Mutating a nanobody against a putative archaeal zinc protease

The starting design is a 118-residue nanobody modelled with all three CDR loops and part of its framework against the target, a putative ATP-dependent zinc protease domain-containing protein from the DPANN group. All structures here are computed, and each mutation's effect is inferred from the predicted interface rather than measured.

Target sequence, possibly one domain of the protein: MGEYKTLNGKILIGLTEKVNIEHDNGKKNVIAKIDTGATKSSIDTNLAAELRLGPVIKSKLVKSAHGSKLRPIIEATIELAGKNIKSEFTLADRDHMKYRILIGQNILRNGFLIDPGK

Starting nanobody: QVQLVESGGGLVQPGGSLRLSCAASGFTFSDYIMIWVRQAPGKGPEWIAYIVEDEPTYRDDSTKGRFTISRDNAKNTLYLQMTSLKPEDTALYYCARVSTEDSGRTYRGPGTQVTVSS

The predicted pose of the binder on its target:
Amino acid sequence: MGEYKTLNGKILIGLTEKVNIEHDNGKKNVIAKIDTGATKSSIDTNLAAELRLGPVIKSKLVKSAHGSKLRPIIEATIELAGKNIKSEFTLADRDHMKYRILIGQNILRNGFLIDPGK
Amino acid sequence: QVQLVESGGGLVQPGGSLRLSCAASGFTFSDYIMIWVRQAPGKGPEWIAYIVEDEPTYRDDSTKGRFTISRDNAKNTLYLQMTSLKPEDTALYYCARVSTEDSGRTYRGPGTQVTVSS
């Protein structure tokens, strides 16, 4: 089902959503985690390489309790809930994470509301 | 003043090898992601590989098996070791410093010509 409900002109999405990532010769369908606590979205480094996403356009120093890491930032286009959004993604090692894509505030500000029960 | 100067290009026969160097000055080299790009006659620029600290990422499998990106932070130098060169690799090769997230300017060098011809 590709139809999504709206509320006050915004599209209702859940805590996870199927997204399509555009790449050279098509789209890759994956399930992404919707994370209102993340300022910027991220893609697993190996998935980005598999899809030949890039080039890196800028870098971000990311600090955590475990130290600082320099993360590349790429631009990619995703389809989320029928809406195509070209946006920035940090690359991070998520190979062993349940979700290889995390959708953060930089994408969610494009007209989405989050329903944890969806 | 940020400066990037490539060297090591030239005329080589198919199957040959070249090592390109990119000498960097005017910035803290180890703080930046570095990228190799090539531009063949009549084509747009094509990124080849970038390196985050010591971790390379390659655009595709064709160059990954033949080209190796590396850096020496003590010498402020980026390298591209090329082997098994093909006529299709003929291009202007240049390095670039990837900007930081907060803005900052992308800088590239003037490039070094690689010509693969029998």
């Amino acid at each position: 089902m590709g139809e999504y409900k709206t509320l006050n002109g915004k599209i209702l999405i859940g805590l996870t959503e199927k997204v399509n990532i555009e790449h050279d010769n098509g789209k890759k369908n994956v399930i992404a985690k919707i994370d209102t606590g993340a300022t910027k979205s991220s893609i697993d480094t190996n998935l980005a390489a598999e899809l030949r996403l890039g080039p890196v356009i800028k870098s971000k120093l990311v600090k955590s309790a475990h130290g600082s890491k320099l993360r590349p930032i790429i631009e990619a286009t995703i389809e989320l809930a029928g809406k195509n959004i070209k946006s920035e993604f940090t690359l991070a090692d998520r190979d062993h994470m349940k979700y290889r894509i995390l959708i953060g505030q930089n994408i969610l500000r494009n007209g989405f509301l989050i329903d944890p029960g969806k | 003043q940020v400066q990037l100067v490539e060297s090591g290009g030239g005329l080589v026969q198919p199957g040959g090898s070249l090592r390109l160097s990119c000498a960097a000055s005017g910035f803290t080299f180890s703080d930046y992601i570095m990228i190799w790009v090539r531009q063949a006659p009549g084509k747009g620029p094509e990124w080849i590989a970038y390196i985050v600290e010591d971790e390379p990422t390659y655009r595709d499998d064709s160059t990954k098996g033949r080209f190796t990106i590396s850096r020496d932070n003590a010498k402020n130098t980026l390298y591209l070791q090329m082997t098994s060169l093909k006529p299709e690799d003929t291009a202007l090769y240049y390095c670039a410093r990837v900007s930081t997230e907060d803005s900052g300017r992308t800088y590239r060098g003037p490039g070094t010509q690689v010509t693969v011809s029998s």

Numbering is sequential along each chain, and residues belong to the nanobody unless assigned to the target. Ile33 in CDR1 and Tyr50 and Val52 in CDR2 cover a nonpolar patch around target Val56 and Pro72, while framework Trp47 lies on target Gly54 and Pro55. In CDR3, Val98 rests along target Val56 to Lys58, Ser99 and Glu101 form backbone hydrogen bonds with target Ser59, and Glu101 makes a salt bridge to target Lys40.

What does Ile33→Ala + Ser99→Asp do to the starting design? It is predicted to impair binding greatly, leaving no reliable pose. Alanine probably cannot fill the space Ile33 occupies among target Val56, Ser59, Leu70 and Pro72, though the new charge beside target Ser59 may also matter.

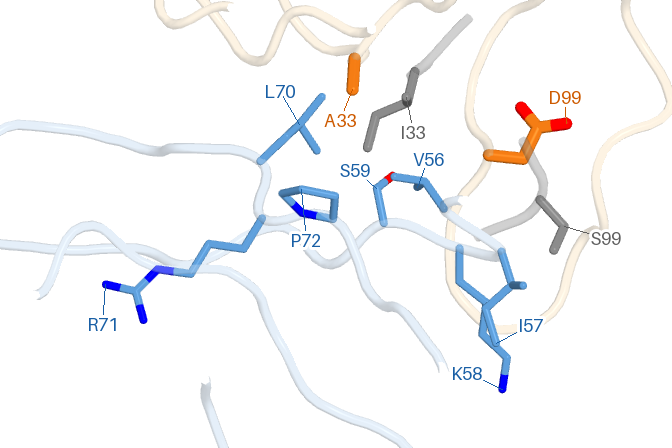
Ile33→Ala + Ser99→Asp near target Val56, Ser59, Leu70 and Pro72, with old side chains gray, new ones orange and target residues blue. The close-ups each come from a single predicted structure, whose polar contacts are dashed; some don't hold up in repeat predictions, and the text doesn't count them.

How does Glu53→Ile + Glu101→Leu fare? The calculation disfavors it and cannot place the nanobody with confidence. Glu53 only grazes target Leu70, so the likelier cost is at position 101, where leucine cannot pair with the charge of target Lys40.

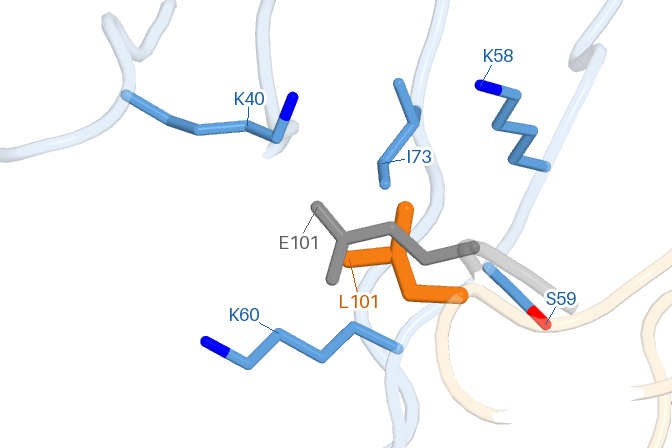
Glu101→Leu near target Lys40, Lys58 and Lys60.

What about Val98→Thr + Ser99→Asp + Glu101→Asp, all in CDR3? This mutant is strongly disfavored, and its pose is uncertain. Threonine brings a hydroxyl where valine lies against target Val56 and Ile57, and Asp101 may fall short of target Lys40, but the three effects cannot be separated.

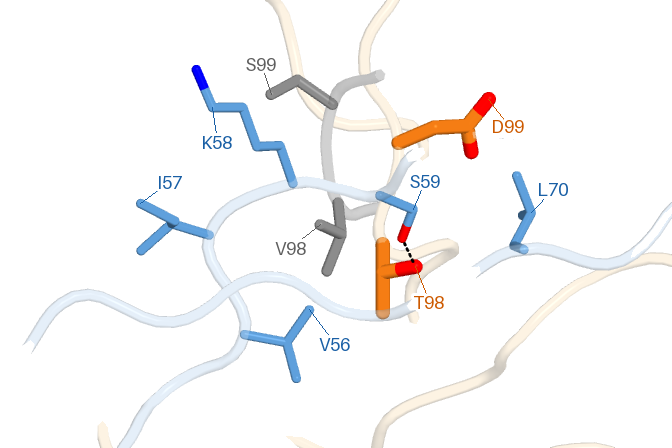
Val98→Thr + Ser99→Asp along target Val56 to Ser59.

What comes of Thr57→Ile + Thr106→Tyr? The pair is predicted to improve binding and becomes the running best. Position 57 trades a light touch on target Ala49 for one on target Thr45, and position 106 has no steady partner either way. The benefit may be indirect: Tyr50 gains packing on target Pro55, and Glu53 settles against target Leu70, hydrogen bonding to its backbone.

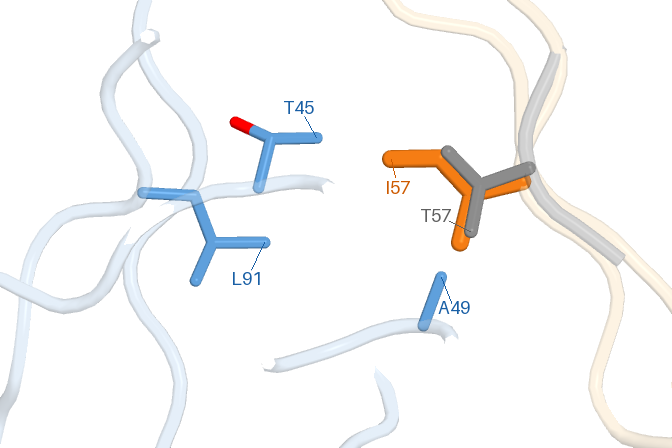
Thr57→Ile near target Thr45, Ala49 and Leu91.

How does Thr100→Asn + Glu101→Asp compare with that design? It is predicted to impair binding severely. Glu101 reaches target Lys40 and lies against target Lys58, Lys60 and Ile73, whereas aspartate merely brushes Lys58. A new salt bridge from Arg59 to target Asp24 does not compensate, suggesting that reach matters as well as charge.

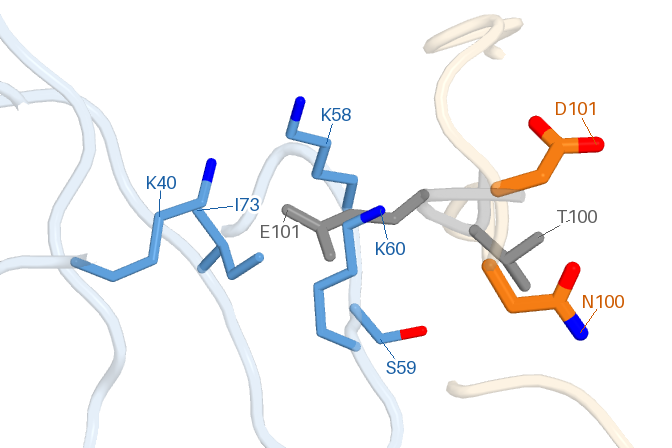
Thr100→Asn + Glu101→Asp near target Lys40, Lys58 and Ser59.

What happens with Ile57→Thr + Tyr58→Phe + Tyr106→Thr? The calculation disfavors it. With both threonines restored, the added contacts with target Pro55 and Leu70 disappear, and Phe58 only skims target Ala49. The reversions could account for this without any harm from phenylalanine.

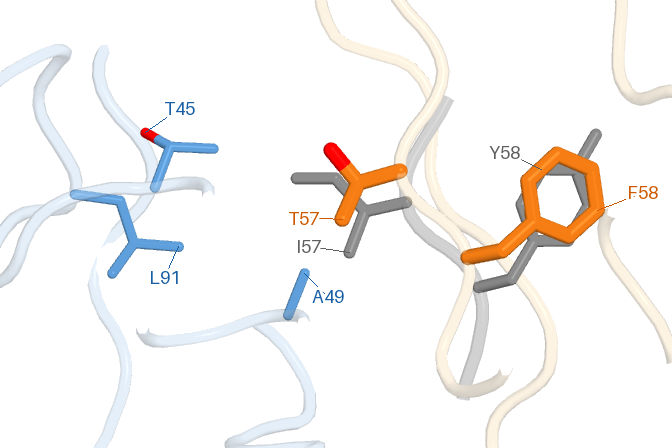
Ile57→Thr + Tyr58→Phe near target Thr45 and Ala49.

What if two acidic side chains are shortened, in Glu53→Asp + Glu101→Asp? The mutant is heavily disfavored. Asp53 exchanges its hold on target Leu70 for a salt bridge with target Lys69, while Asp101 again loses the links to target Lys40 and Ser59. That repeated loss makes position 101 the main suspect.

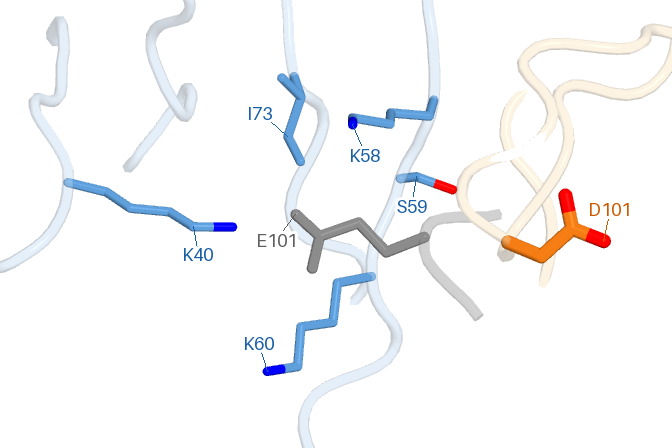
Glu101→Asp near target Lys40, Ser59 and Ile73.

How is Tyr32→Arg + Tyr50→His judged? It is predicted to impair binding sharply. Position 32 stays marginal beside target Leu70. His50 keeps target Pro55 and Val56 and adds a hydrogen bond to the latter's backbone, but loses target Pro72, so the smaller, more polar ring may cover this patch less well.

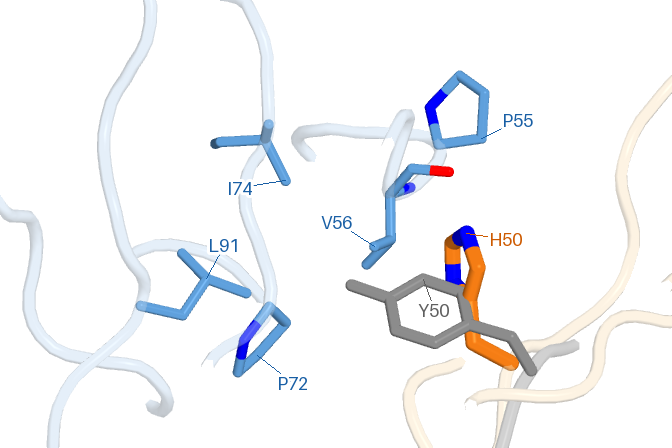
Tyr50→His near target Pro55, Val56 and Pro72.

And Tyr32→Trp + Ile33→Leu + Glu53→Asp? The calculation strongly disfavors it and finds no dependable pose. Leucine branches differently and may fit poorly between target Val56 and Pro72, but the bulkier Trp32 or the loss of Glu53's bond to target Leu70 could also contribute.

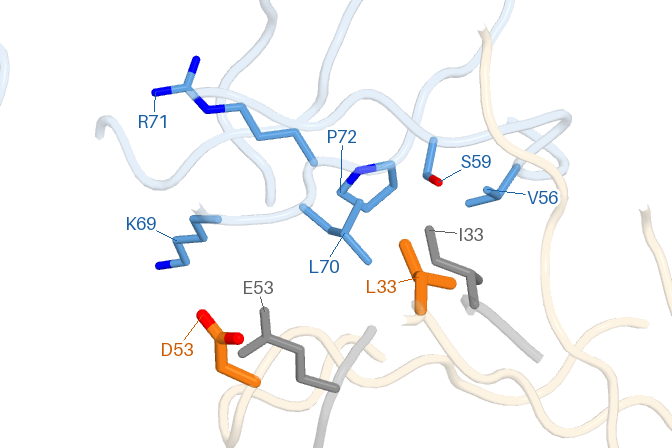
Ile33→Leu + Glu53→Asp near target Val56, Lys69, Leu70 and Pro72.

Where does Tyr58→Ile + Glu101→Asp land? It is disfavored by a wide margin. Ile58 hardly reaches target Ala49, and Asp101 once more retains only a glancing contact with target Lys58. Every mutant carrying Asp101 fares much worse, although none tests it alone.

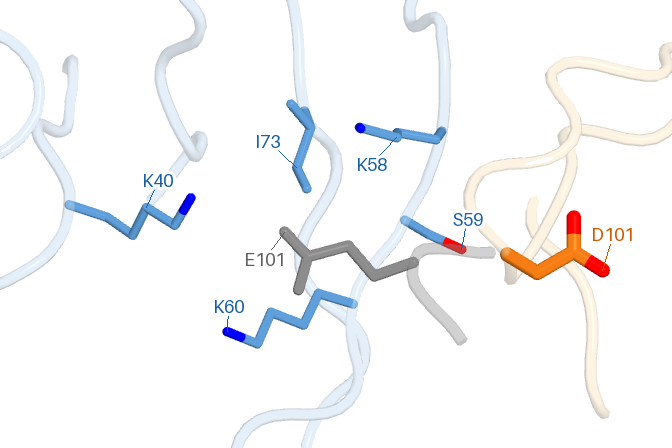
Glu101→Asp beside target Lys40, Lys58 and Lys60.

What is the effect of Val98→Trp + Ser99→His? It is predicted to impair binding greatly, and no trustworthy pose emerges. The original small residues lie close along target Val56, Lys58 and Ser59, where two rings plausibly crowd the backbone pairing.

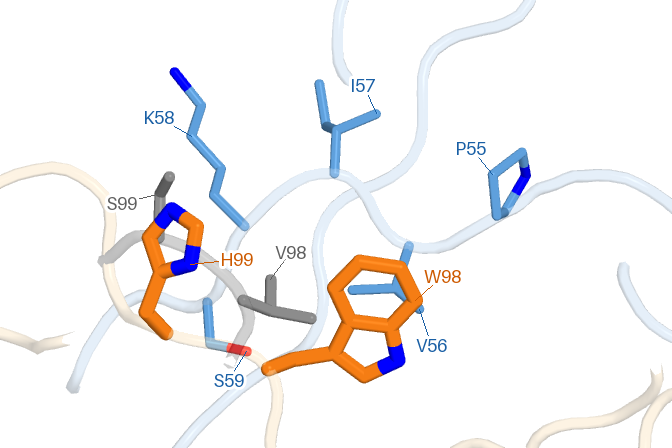
Val98→Trp + Ser99→His along target Pro55 to Ser59.

How does Tyr32→Phe + Tyr50→Val turn out? It is strongly disfavored. Phe32 grazes target Leu70 just as tyrosine does, but Val50 keeps only target Val56, giving up Pro55 and Pro72. Nonpolar character without the ring's breadth appears insufficient here.

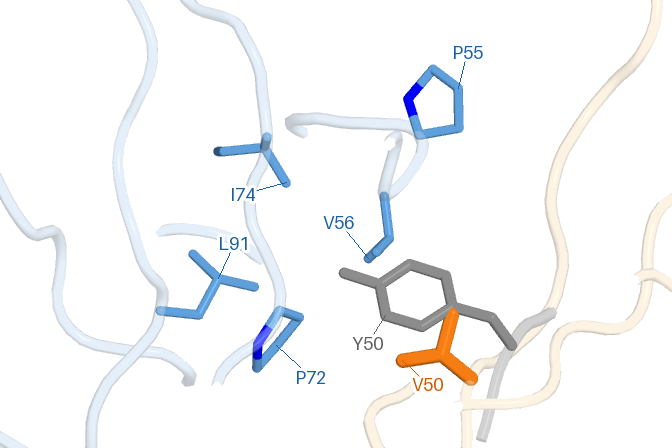
Tyr50→Val near target Pro55, Val56 and Pro72.

What follows from Glu55→Ile + Thr100→Asn + Asp102→Glu? The calculation favors it, and all three mutations enter the running best. Ile55 packs against target Thr45, where glutamate has no lasting contact, while Asn100 and Glu102 touch the target only lightly. Tyr50 gains target Leu91 and a hydrogen bond to the backbone of target Leu53, which Trp47 now also meets. These gains seem to outweigh lost contacts with target Leu70, though no single mutation can be credited.

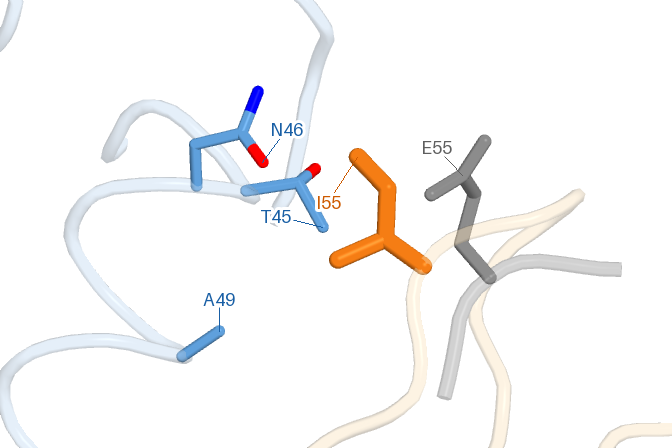
Glu55→Ile near target Thr45, Asn46 and Ala49, with the old nanobody laid onto the new pose.

What does Tyr50→Asn + Arg59→Glu + Glu102→Leu bring? It is predicted to impair binding severely, with no settled pose. Asparagine probably cannot span target Gly54, Pro55, Val56 and Leu91 as tyrosine does, and Glu59 reverses a charge near target Asp24 and Arg52.

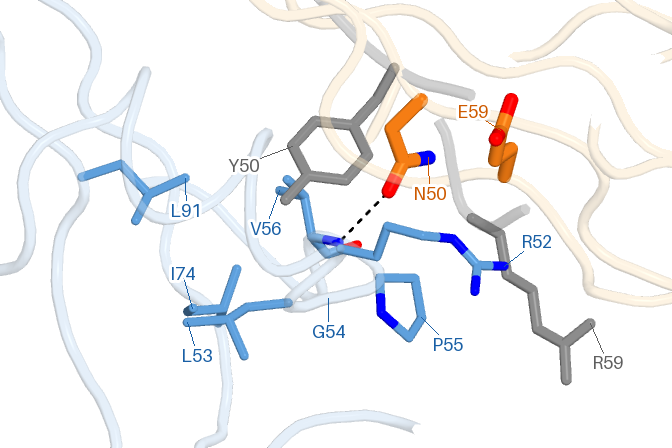
Tyr50→Asn + Arg59→Glu near target Arg52 to Val56 and Leu91.

How about Tyr50→Phe + Ile55→Tyr + Val98→Gln? This mutant is heavily disfavored and cannot be placed reliably. Phe50 lacks the hydroxyl that presumably bonds to target Leu53, Tyr55 adds bulk at target Thr45, and Gln98 puts a polar group by target Val56. Any of these could be responsible.

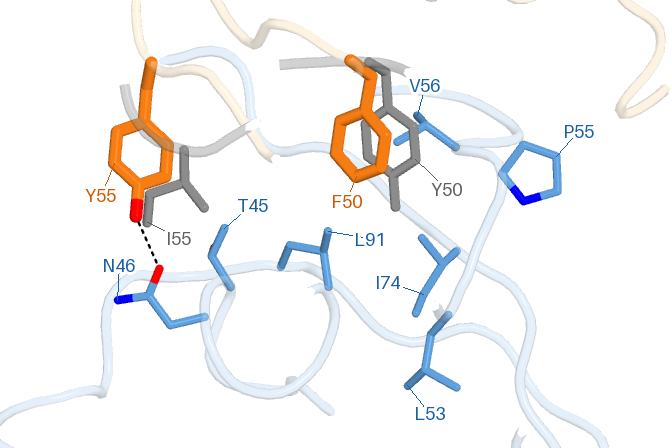
Tyr50→Phe + Ile55→Tyr near target Thr45, Leu53 and Pro55.

What results from Tyr58→Phe + Asn100→Thr? It is predicted to improve binding and takes over as the running best. Phe58, like tyrosine, only brushes target Arg52, while the restored Thr100 rests on target Ser59. Glu101 loses its hold on target Ser59 and Lys60, but Ser103 now hydrogen bonds to target Glu88, and Gly104 and Tyr106 to the backbone of target Ile57 and Val56, respectively. A better seated CDR3 is the likely explanation.

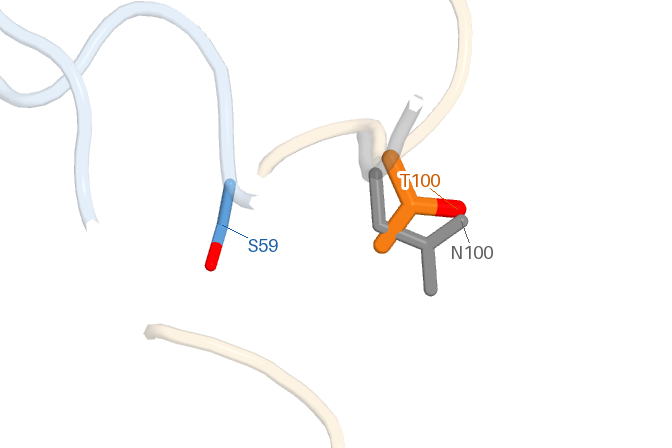
Asn100→Thr beside target Ser59.

How does Tyr50→Ser + Pro56→Tyr + Gly104→Val compare? The calculation strongly disfavors it. Ser50 bonds to the backbone of target Val56 but loses all the ring's packing, and position 56 stays peripheral. Val104 touches target Ile57 without glycine's backbone bond, and Ser103 lets go of target Glu88, so both loops probably suffer.

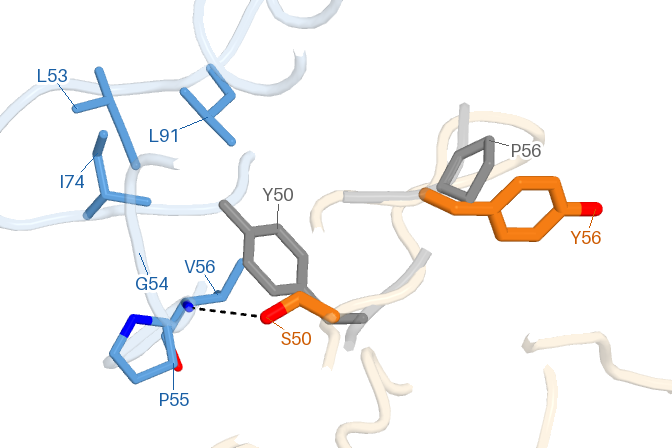
Tyr50→Ser + Pro56→Tyr near target Leu53 to Val56 and Leu91.

The best design overall carries Glu55→Ile + Thr57→Ile + Tyr58→Phe + Asp102→Glu + Thr106→Tyr. It is strongly favored over the start, and its interface is predicted with confidence.

Final nanobody: QVQLVESGGGLVQPGGSLRLSCAASGFTFSDYIMIWVRQAPGKGPEWIAYIVEDIPIFRDDSTKGRFTISRDNAKNTLYLQMTSLKPEDTALYYCARVSTEESGRYYRGPGTQVTVSS

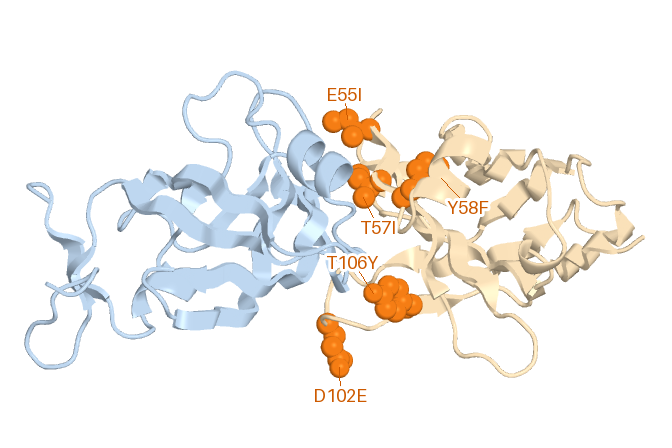
The final complex, with the target pale blue, the nanobody pale orange and side chains that differ from the start as orange spheres.

What, then, does this target want from a binder? The predictions favor broad, well-fitted cover over target Leu53 to Val56, Pro72 and Leu91, supplied by Ile33, Trp47, Val52 and Tyr50, which offers both a large ring and a hydrogen bond. At the neighboring helix, they favor designs with isoleucines at positions 55 and 57, against target Thr45, Ala48 and Ala49. In CDR3, they favor compact residues, Val98, Ser99, Thr100, Ser103 and Gly104, that let the loop pair with the target backbone at Ile57 and Ser59. Acidic Glu53 and Asp61 complete the final interface with salt bridges to target Lys69 and Arg52.

The disfavored mutants, each changing several positions at once, argue against replacing Tyr50 or Ile33, putting bulky or polar residues at position 98, enlarging Ser99 or Gly104, and shortening or neutralizing Glu101.